Engineer: The target is craniofacial development protein 2-like from Zophobas morio, possibly one domain of it.

Target sequence: MTTYAKLMDDPIGITKRKKNPKIRIGTWNVRGTYSEGKLKQIVQELQRYNIDVAAIQETKPKGKFITEIDNYILLNSGIDNRELGTGFMVKKSLKGAVITFKPISERMSYIRLRSKYRKISLLNIHAPTEDKDLEVKTEYYEELEGEYVKIPKHDIQMVIGDANAMIDK

Starting minibinder: MKLLAVYEDPKTKLKVKVLEDKDDKGNIIYNFVSLIQKKDGPALVEFAPGFKPKELKKALKEFMETLNKQFKGEPFKKIK

Modelled complex:
């Protein structure tokens, strides 16, 4: 083993990852102000909790893009205004595990990941707040259901994110 | 995926769910999941998939002990 592998193999090394692989998934409404300094603060929190993949809401950078911040990559789904946005932050070391990123809307994005036994599909949601018109809320949940049924049936399927307290379904 | 059991840390109230599933060949496998809500910072999903029946007891113990250590809890008890 190399010097890196030897140091990392002392009690926590490759055996844990190979025999009992687990994934720590975060979800976080980061609220607010996009800036490079804010993104680095977000990465510091993800590192603190050793999060492998985080579903992020209110990213607020414009557009659909991929960028790197420290040891994470940001896969963003936004539009040309800076009000909302969803995305995923993925450890760089897991970049090769990403099969698909789908920037569905500013309130919804999807990522598909390789894993040891079944692929993992994560659907990141940022539901409208309770005070929005019924039509807006209904349309969102219809879109959510439409995207959910497209997820490969053999995947492990997770819907994560900021659902607001009043999801009835 | 089928809910098989729920364990709870009596101090932290964290829960671990044991889920039964089948792999692509129809073999029984088990997954563990815990949702960790936090006042500050990201909410977490601790997910450990793909354990064979003979691995279940040891793997579940290790999953729960890791959570006990990280969140300073007490041994999980089966509640469902």
């Amino acid at each position: 083993m190399t010097t890196y592998a030897k140091l990392m193999d002392d009690p926590i090394g490759i055996t844990k990852r190979k025999k009992n692989p687990k994934i720590r998934i975060g979800t976080w409404n980061v609220r607010g102000t996009y800036s490079e300094g804010k993104l680095k603060q977000i990465v510091q929190e993800l590192q603190r909790y050793n999060i492998d993949v985080a579903a992020i809401q209110e990213t607020k950078p414009k557009g659909k893009f991929i960028t790197e911040i420290d040891n994470y990559i940001l896969l963003n789904s936004g539009i040309d205004n800076r009000e909302l946005g969803t995305g995923f932050m993925v450890k760089k070391s897991l970049k090769g595990a990403v099969i698909t990123f789908k920037p569905i809307s500013e309130r919804m994005s999807y990522i598909r990941l390789r894993s040891k036994y079944r692929k993992i599909s994560l659907l990141n949601i940022h539901a409208p707040t309770e005070d929005k018109d019924l039509e807006v809320k209904t349309e969102y949940y219809e879109e959510l259901e439409g995207e959910y049924v497209k997820i490969p049936k053999h995947d492990i399927q997770m819907v994560i994110g900021d659902a607001n307290a009043m999801i009835d379904k | 995926m089928k809910l098989l059991a729920v364990y709870e840390d009596p101090k932290t109230k964290l829960k671990v769910k044991v889920l039964e599933d089948k792999d692509d060949k129809g073999n029984i496998i088990y997954n563990f999941v815990s949702l960790i809500q936090k006042k500050d910072g990201p909410a977490l999903v601790e997910f450990a998939p793909g354990f064979k029946p003979k691995e279940l007891k040891k793997a579940l113990k290790e999953f729960m002990e890791t959570l006990n250590k990280q969140f300073k809890g007490e041994p999980f008890k089966k509640i469902k």

All structures and effects on binding are computed estimates, untested by experiment.

What does the first trial do, with E46R on binder strand 4 and A59W in helix 1?

Analyst: The design is far less likely to bind, by the model. Binder Glu46 forms salt bridges with target Lys22 and Arg24, while Ala59 has no lasting contact. After the edits, no reliable binding arrangement emerges. Arginine plausibly repels those positive residues, though the tryptophan may contribute.

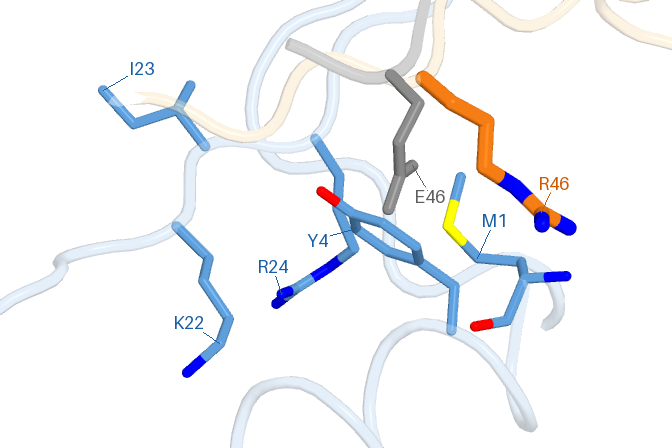
E46R near target Lys22 and Arg24, with the old side chain gray, the new one orange and target residues blue. Here and below, any dashes link polar atoms that lie close in one sampled model; the discussion ignores those that don't recur across predictions.

Engineer: What about E46D alone?

Analyst: The modelled interface improves greatly, making this the incumbent. Binder Asp46 keeps both salt bridges on a shorter side chain. Elsewhere, target Tyr117 gains packing from binder Asp21 but loses a hydrogen bond from Asn31. These contacts don't explain so large a gain.

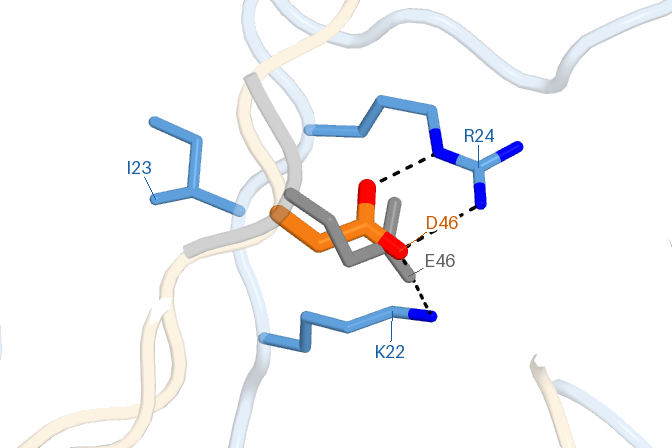
E46D beside target Lys22, Ile23 and Arg24.

Engineer: And P42D in a loop, with F51G on strand 4?

Analyst: That pair is computed to be very unfavorable. Binder Pro42 rests against target Trp28, Glu45 and Ile51, and binder Phe51 against target Asn20. The variant cannot be placed with confidence. Lost packing and an acid near Glu45 are both possible causes.

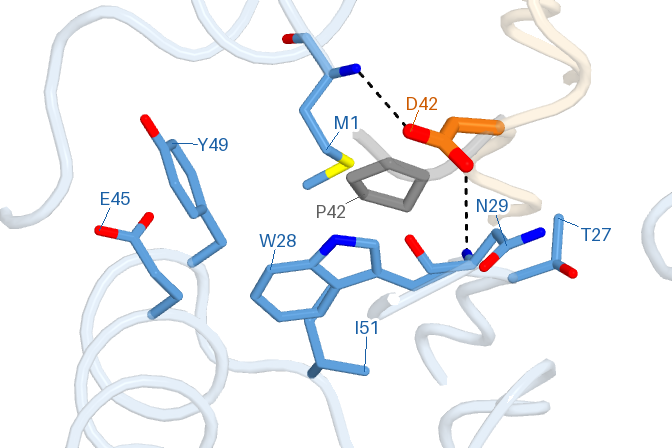
P42D with target Trp28, Glu45 and Ile51.

Engineer: How do F47L and P49M fare on strand 4?

Analyst: They are predicted to stabilize the complex, and both carry forward. Binder Leu47 keeps the backbone hydrogen bond and packing with target Ile23, but gives up Ile156 and Met158. Binder Met49 reaches target Ile120 and Ile156, where proline met Tyr117, and binder Val45 picks up Met158. Flexible methionine may suit this hydrophobic patch.

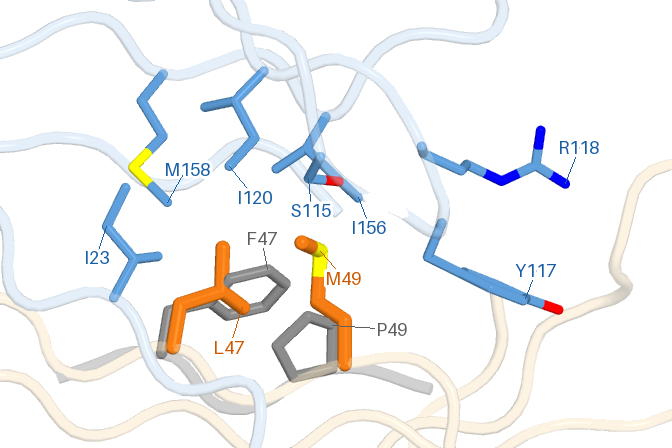
F47L and P49M among target Ile23, Tyr117, Ile120, Ile156 and Met158.

Engineer: What follows from D46S, with E55F in helix 1?

Analyst: The modelled interface deteriorates sharply. Binder Ser46 hydrogen-bonds to target Arg24, but both salt bridges disappear. Binder position 55 has no stable contact before or after, so the lost charge pairing is the likelier cause.

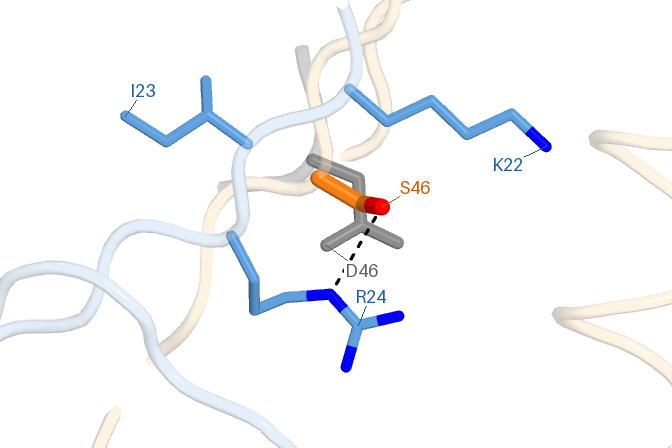
D46S beside target Lys22 and Arg24.

Engineer: And M49Q, with F71L in the helix?

Analyst: By the model, this is less likely to bind than the incumbent. Binder Gln49 hydrogen-bonds to target Ser115 and the Arg118 backbone and touches Tyr117 and Ile156, but leaves Ile120. Binder Leu71 loses phenylalanine's faint contact with target Arg24 and Tyr49. The new bonds may not repay the cost of burying a polar group.

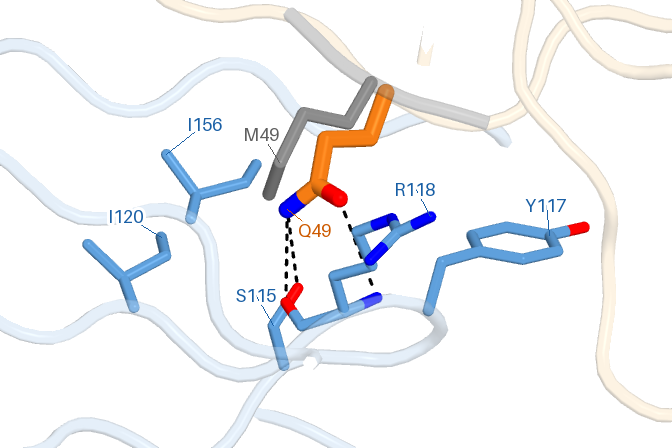
M49Q with target Ser115, Tyr117, Arg118, Ile120 and Ile156.

Engineer: What about F51L, with Q70R in the helix?

Analyst: They are predicted to destabilize the complex severely. In the incumbent, binder Gln70 hydrogen-bonds to target Arg24, and binder Phe51 grazes target Asn20. The variant has no dependable placement, perhaps because Arg70 and Arg24 repel each other.

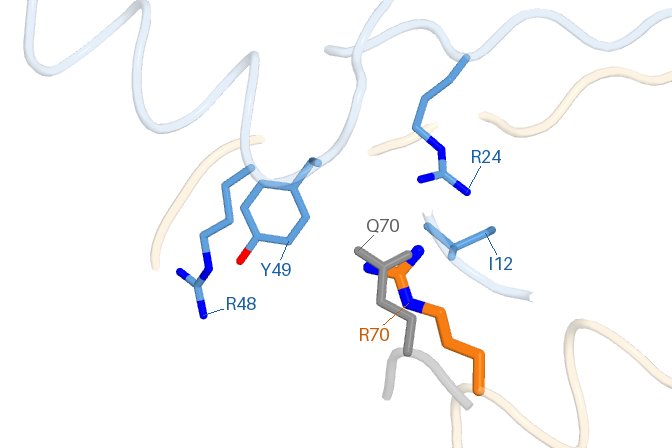
Q70R near target Arg24, Arg48 and Tyr49.

Engineer: How does A43F on strand 4 compare?

Analyst: It is computed to be strongly unfavorable. Binder Phe43 keeps alanine's backbone hydrogen bond with target Thr27 and adds packing against Thr27 and Ala165, while binder Pro42 trades target Glu45 for Tyr49. The contacts give no clear explanation, though the bulk may strain the neighboring loop.

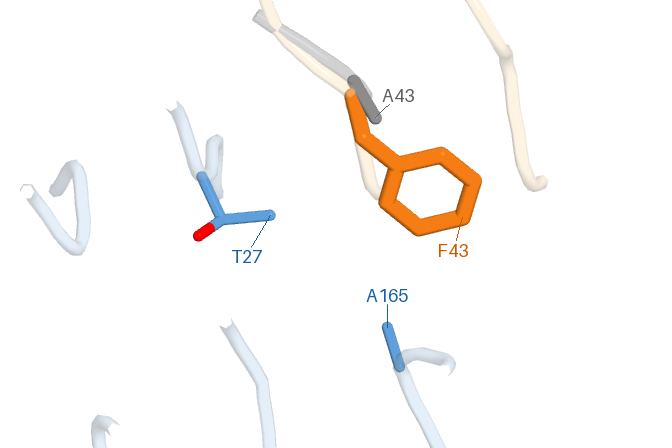
A43F with target Thr27 and Ala165.

Engineer: And K38E on strand 3, with G41E in the loop?

Analyst: Binding becomes much less likely, by the model. Binder Glu38 loses lysine's packing against target Tyr49. Binder Glu41, replacing a glycine that brushes target Trp28, hydrogen-bonds to Tyr49 but lies near target Glu45. Binder Pro42 also leaves target Ile51. Repulsion and lost packing probably outweigh the new bond.

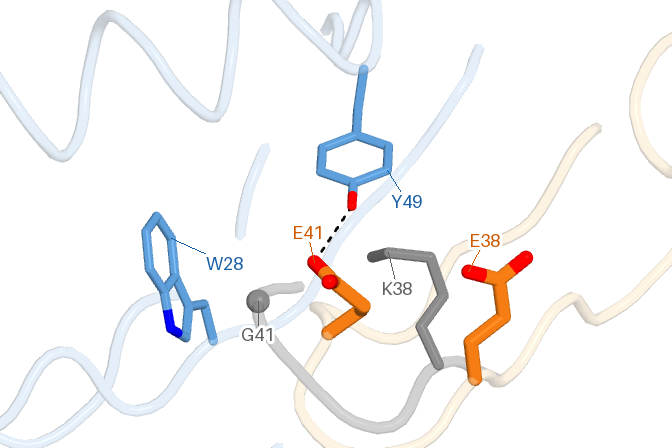
G41E and K38E near target Trp28 and Tyr49.

Engineer: What do D46H and A48M do on strand 4?

Analyst: The modelled interface deteriorates badly. Binder Asp46 and Ala48 both lie against target Lys22, and their replacements yield no trustworthy complex. Histidine removes the negative charge and methionine may crowd the site, but this trial cannot separate the two.

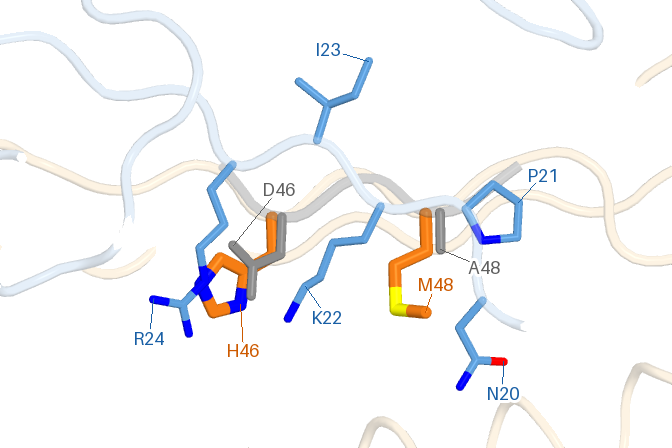
D46H and A48M along target Asn20 through Arg24.

Engineer: And D46Q with E55Y?

Analyst: These are computed to be highly unfavorable. Binder Gln46 touches target Lys22 and Arg24 and hydrogen-bonds to the latter, but forms no salt bridge. Binder Tyr55 finds no steady partner. As with serine, a neutral hydrogen bond seems a poor substitute for charge, although both trials also alter position 55.

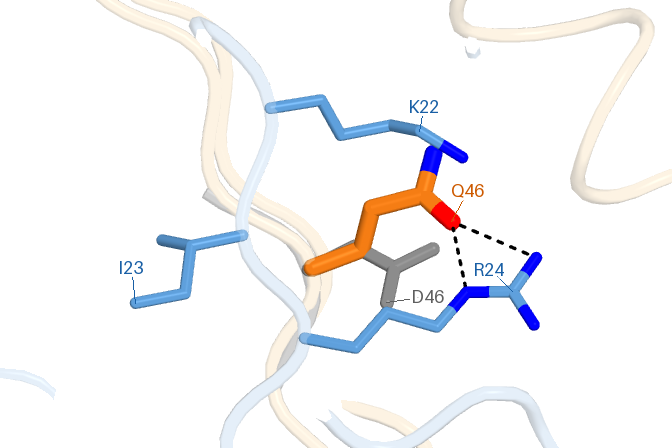
D46Q beside target Lys22 and Arg24.

Engineer: What about P42G alone?

Analyst: It is predicted to destabilize the complex greatly. Proline's packing against target Trp28, Glu45 and Ile51 gives way to a faint touch on Thr27. The binder shifts, and its Leu44 loses target Arg24. The proline ring likely supplies both contact surface and loop rigidity.

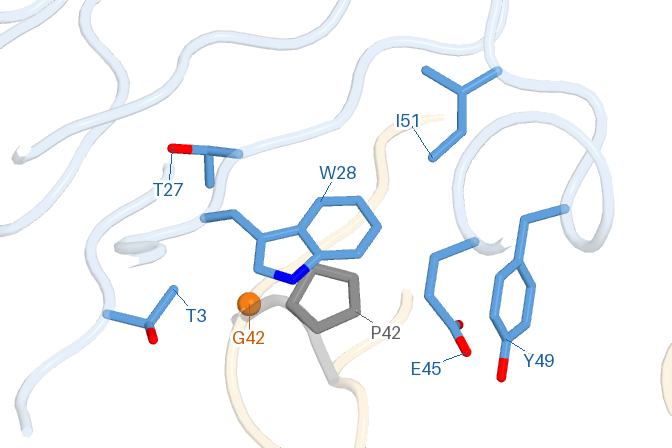
P42G with target Thr27, Trp28, Glu45 and Ile51.

Engineer: How do G41N and L47S fare?

Analyst: The model makes this design far less likely to bind. Binder Gly41 skims target Trp28 and binder Leu47 sits against target Ile23, whereas the variant's position is uncertain. Serine may be too small and polar there, or the loop may need glycine's flexibility.

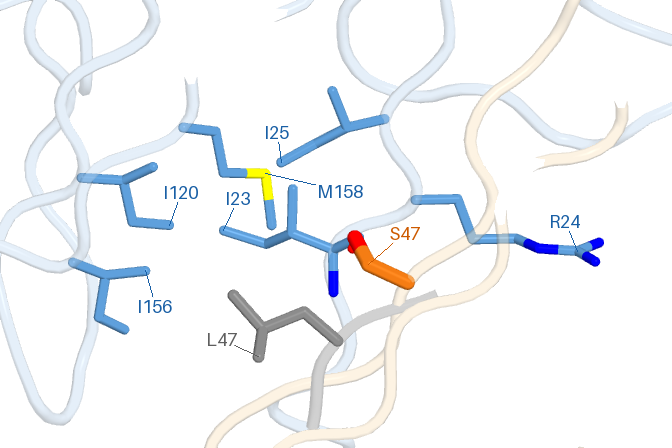
L47S among target Ile23, Ile120, Ile156 and Met158.

Engineer: And T66D with Q70E, both in the helix?

Analyst: The modelled interface improves, and both edits join the incumbent. Binder Glu70 turns the hydrogen bond with target Arg24 into a salt bridge. Binder Asp66, like threonine, only grazes target Lys22. Added negative charge plausibly suits this basic patch, though neither edit is tried alone.

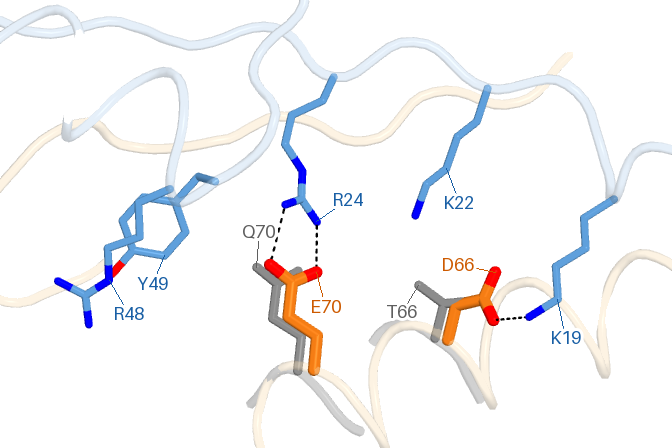
Q70E and T66D near target Lys19, Lys22 and Arg24.

Engineer: What happens with M49P, restoring the starting residue?

Analyst: The reversal is computed to be unfavorable. In this incumbent, binder Met49 contacts target Tyr117, Ile120 and Ile156, and proline keeps only Ile156. The binder shifts, with its Leu47 picking up Ile120 and Ile156. This supports methionine's own contribution, probably through its reach.

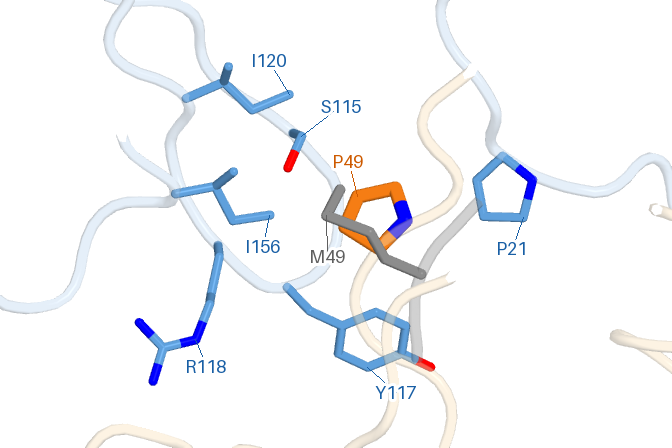
M49P with target Tyr117, Ile120 and Ile156.

Engineer: And L19P on strand 2, with I29V on strand 3?

Analyst: Predicted binding is about unchanged, so the incumbent stays. Binder position 19 has no persistent target contact either way, and binder Val29 meets target Tyr117 as isoleucine does. New contacts elsewhere, including binder Leu47 with target Met158, bring no evident benefit.

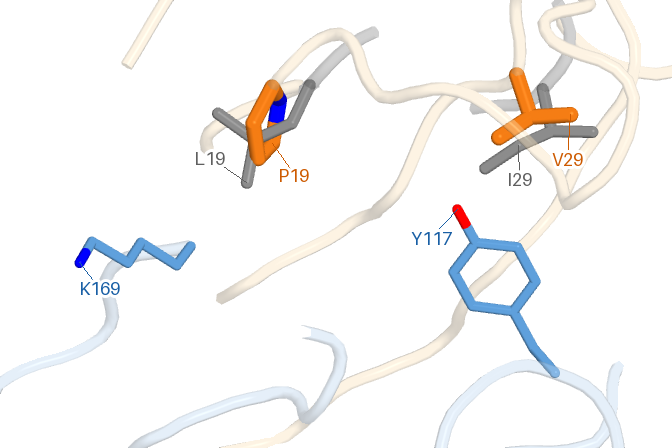
I29V and L19P with target Tyr117 and Lys169.

Engineer: What about D23E on strand 2?

Analyst: It is computed to be roughly neutral and is not kept. Binder Asp23 only brushes target Tyr117, and Glu23 makes no steady contact, so little seems to depend on that touch.

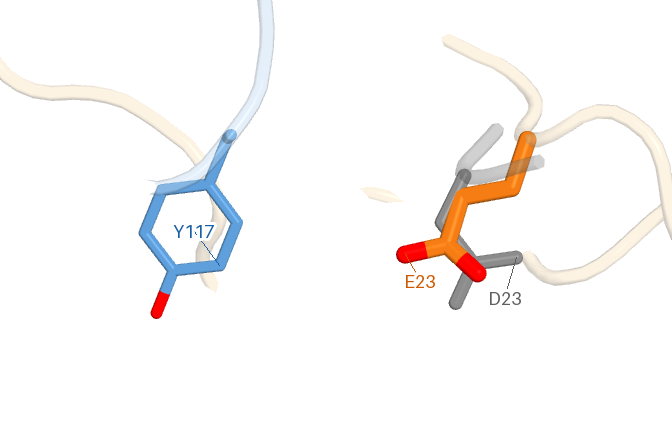
D23E near target Tyr117.

Engineer: Which design is best overall?

Analyst: The one carrying E46D, F47L, P49M, T66D and Q70E. By the model, it is far more likely to bind than the start, and its interface is predicted with confidence.

Final sequence: MKLLAVYEDPKTKLKVKVLEDKDDKGNIIYNFVSLIQKKDGPALVDLAMGFKPKELKKALKEFMEDLNKEFKGEPFKKIK

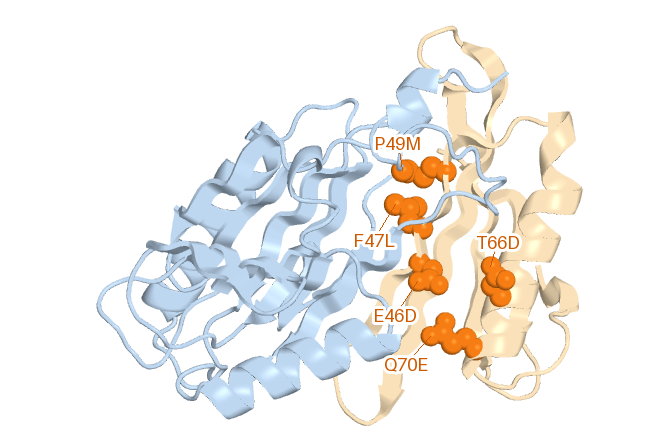
The final complex, with the target pale blue, the binder pale orange and side chains that differ from the start as orange spheres.

Engineer: What does this target want from a binder?

Analyst: The predictions favor a paired strand, with the backbones of binder Ala43, Val45 and Leu47 hydrogen-bonded to target Thr27, Ile25 and Ile23. They favor acids facing target Lys22 and Arg24, above all aspartate at binder position 46, supported by the Asp66 and Glu70 pair.

They also favor fitted nonpolar side chains: binder Pro42 against target Trp28 and Ile51, binder Leu47 against target Ile23, and binder Met49 against target Tyr117, Ile120 and Ile156. Binder Leu44 and Asp21 add packing on target Tyr49 and a salt bridge to target Arg118, respectively, though neither is varied.

The predictions argue against glycine at binder position 42, phenylalanine at 43 and proline at 49. Combined edits suggest, less directly, avoiding neutral or positive residues at 46, positive charge at 70, polar side chains at 47 and 49, and acids in the loop near target Glu45.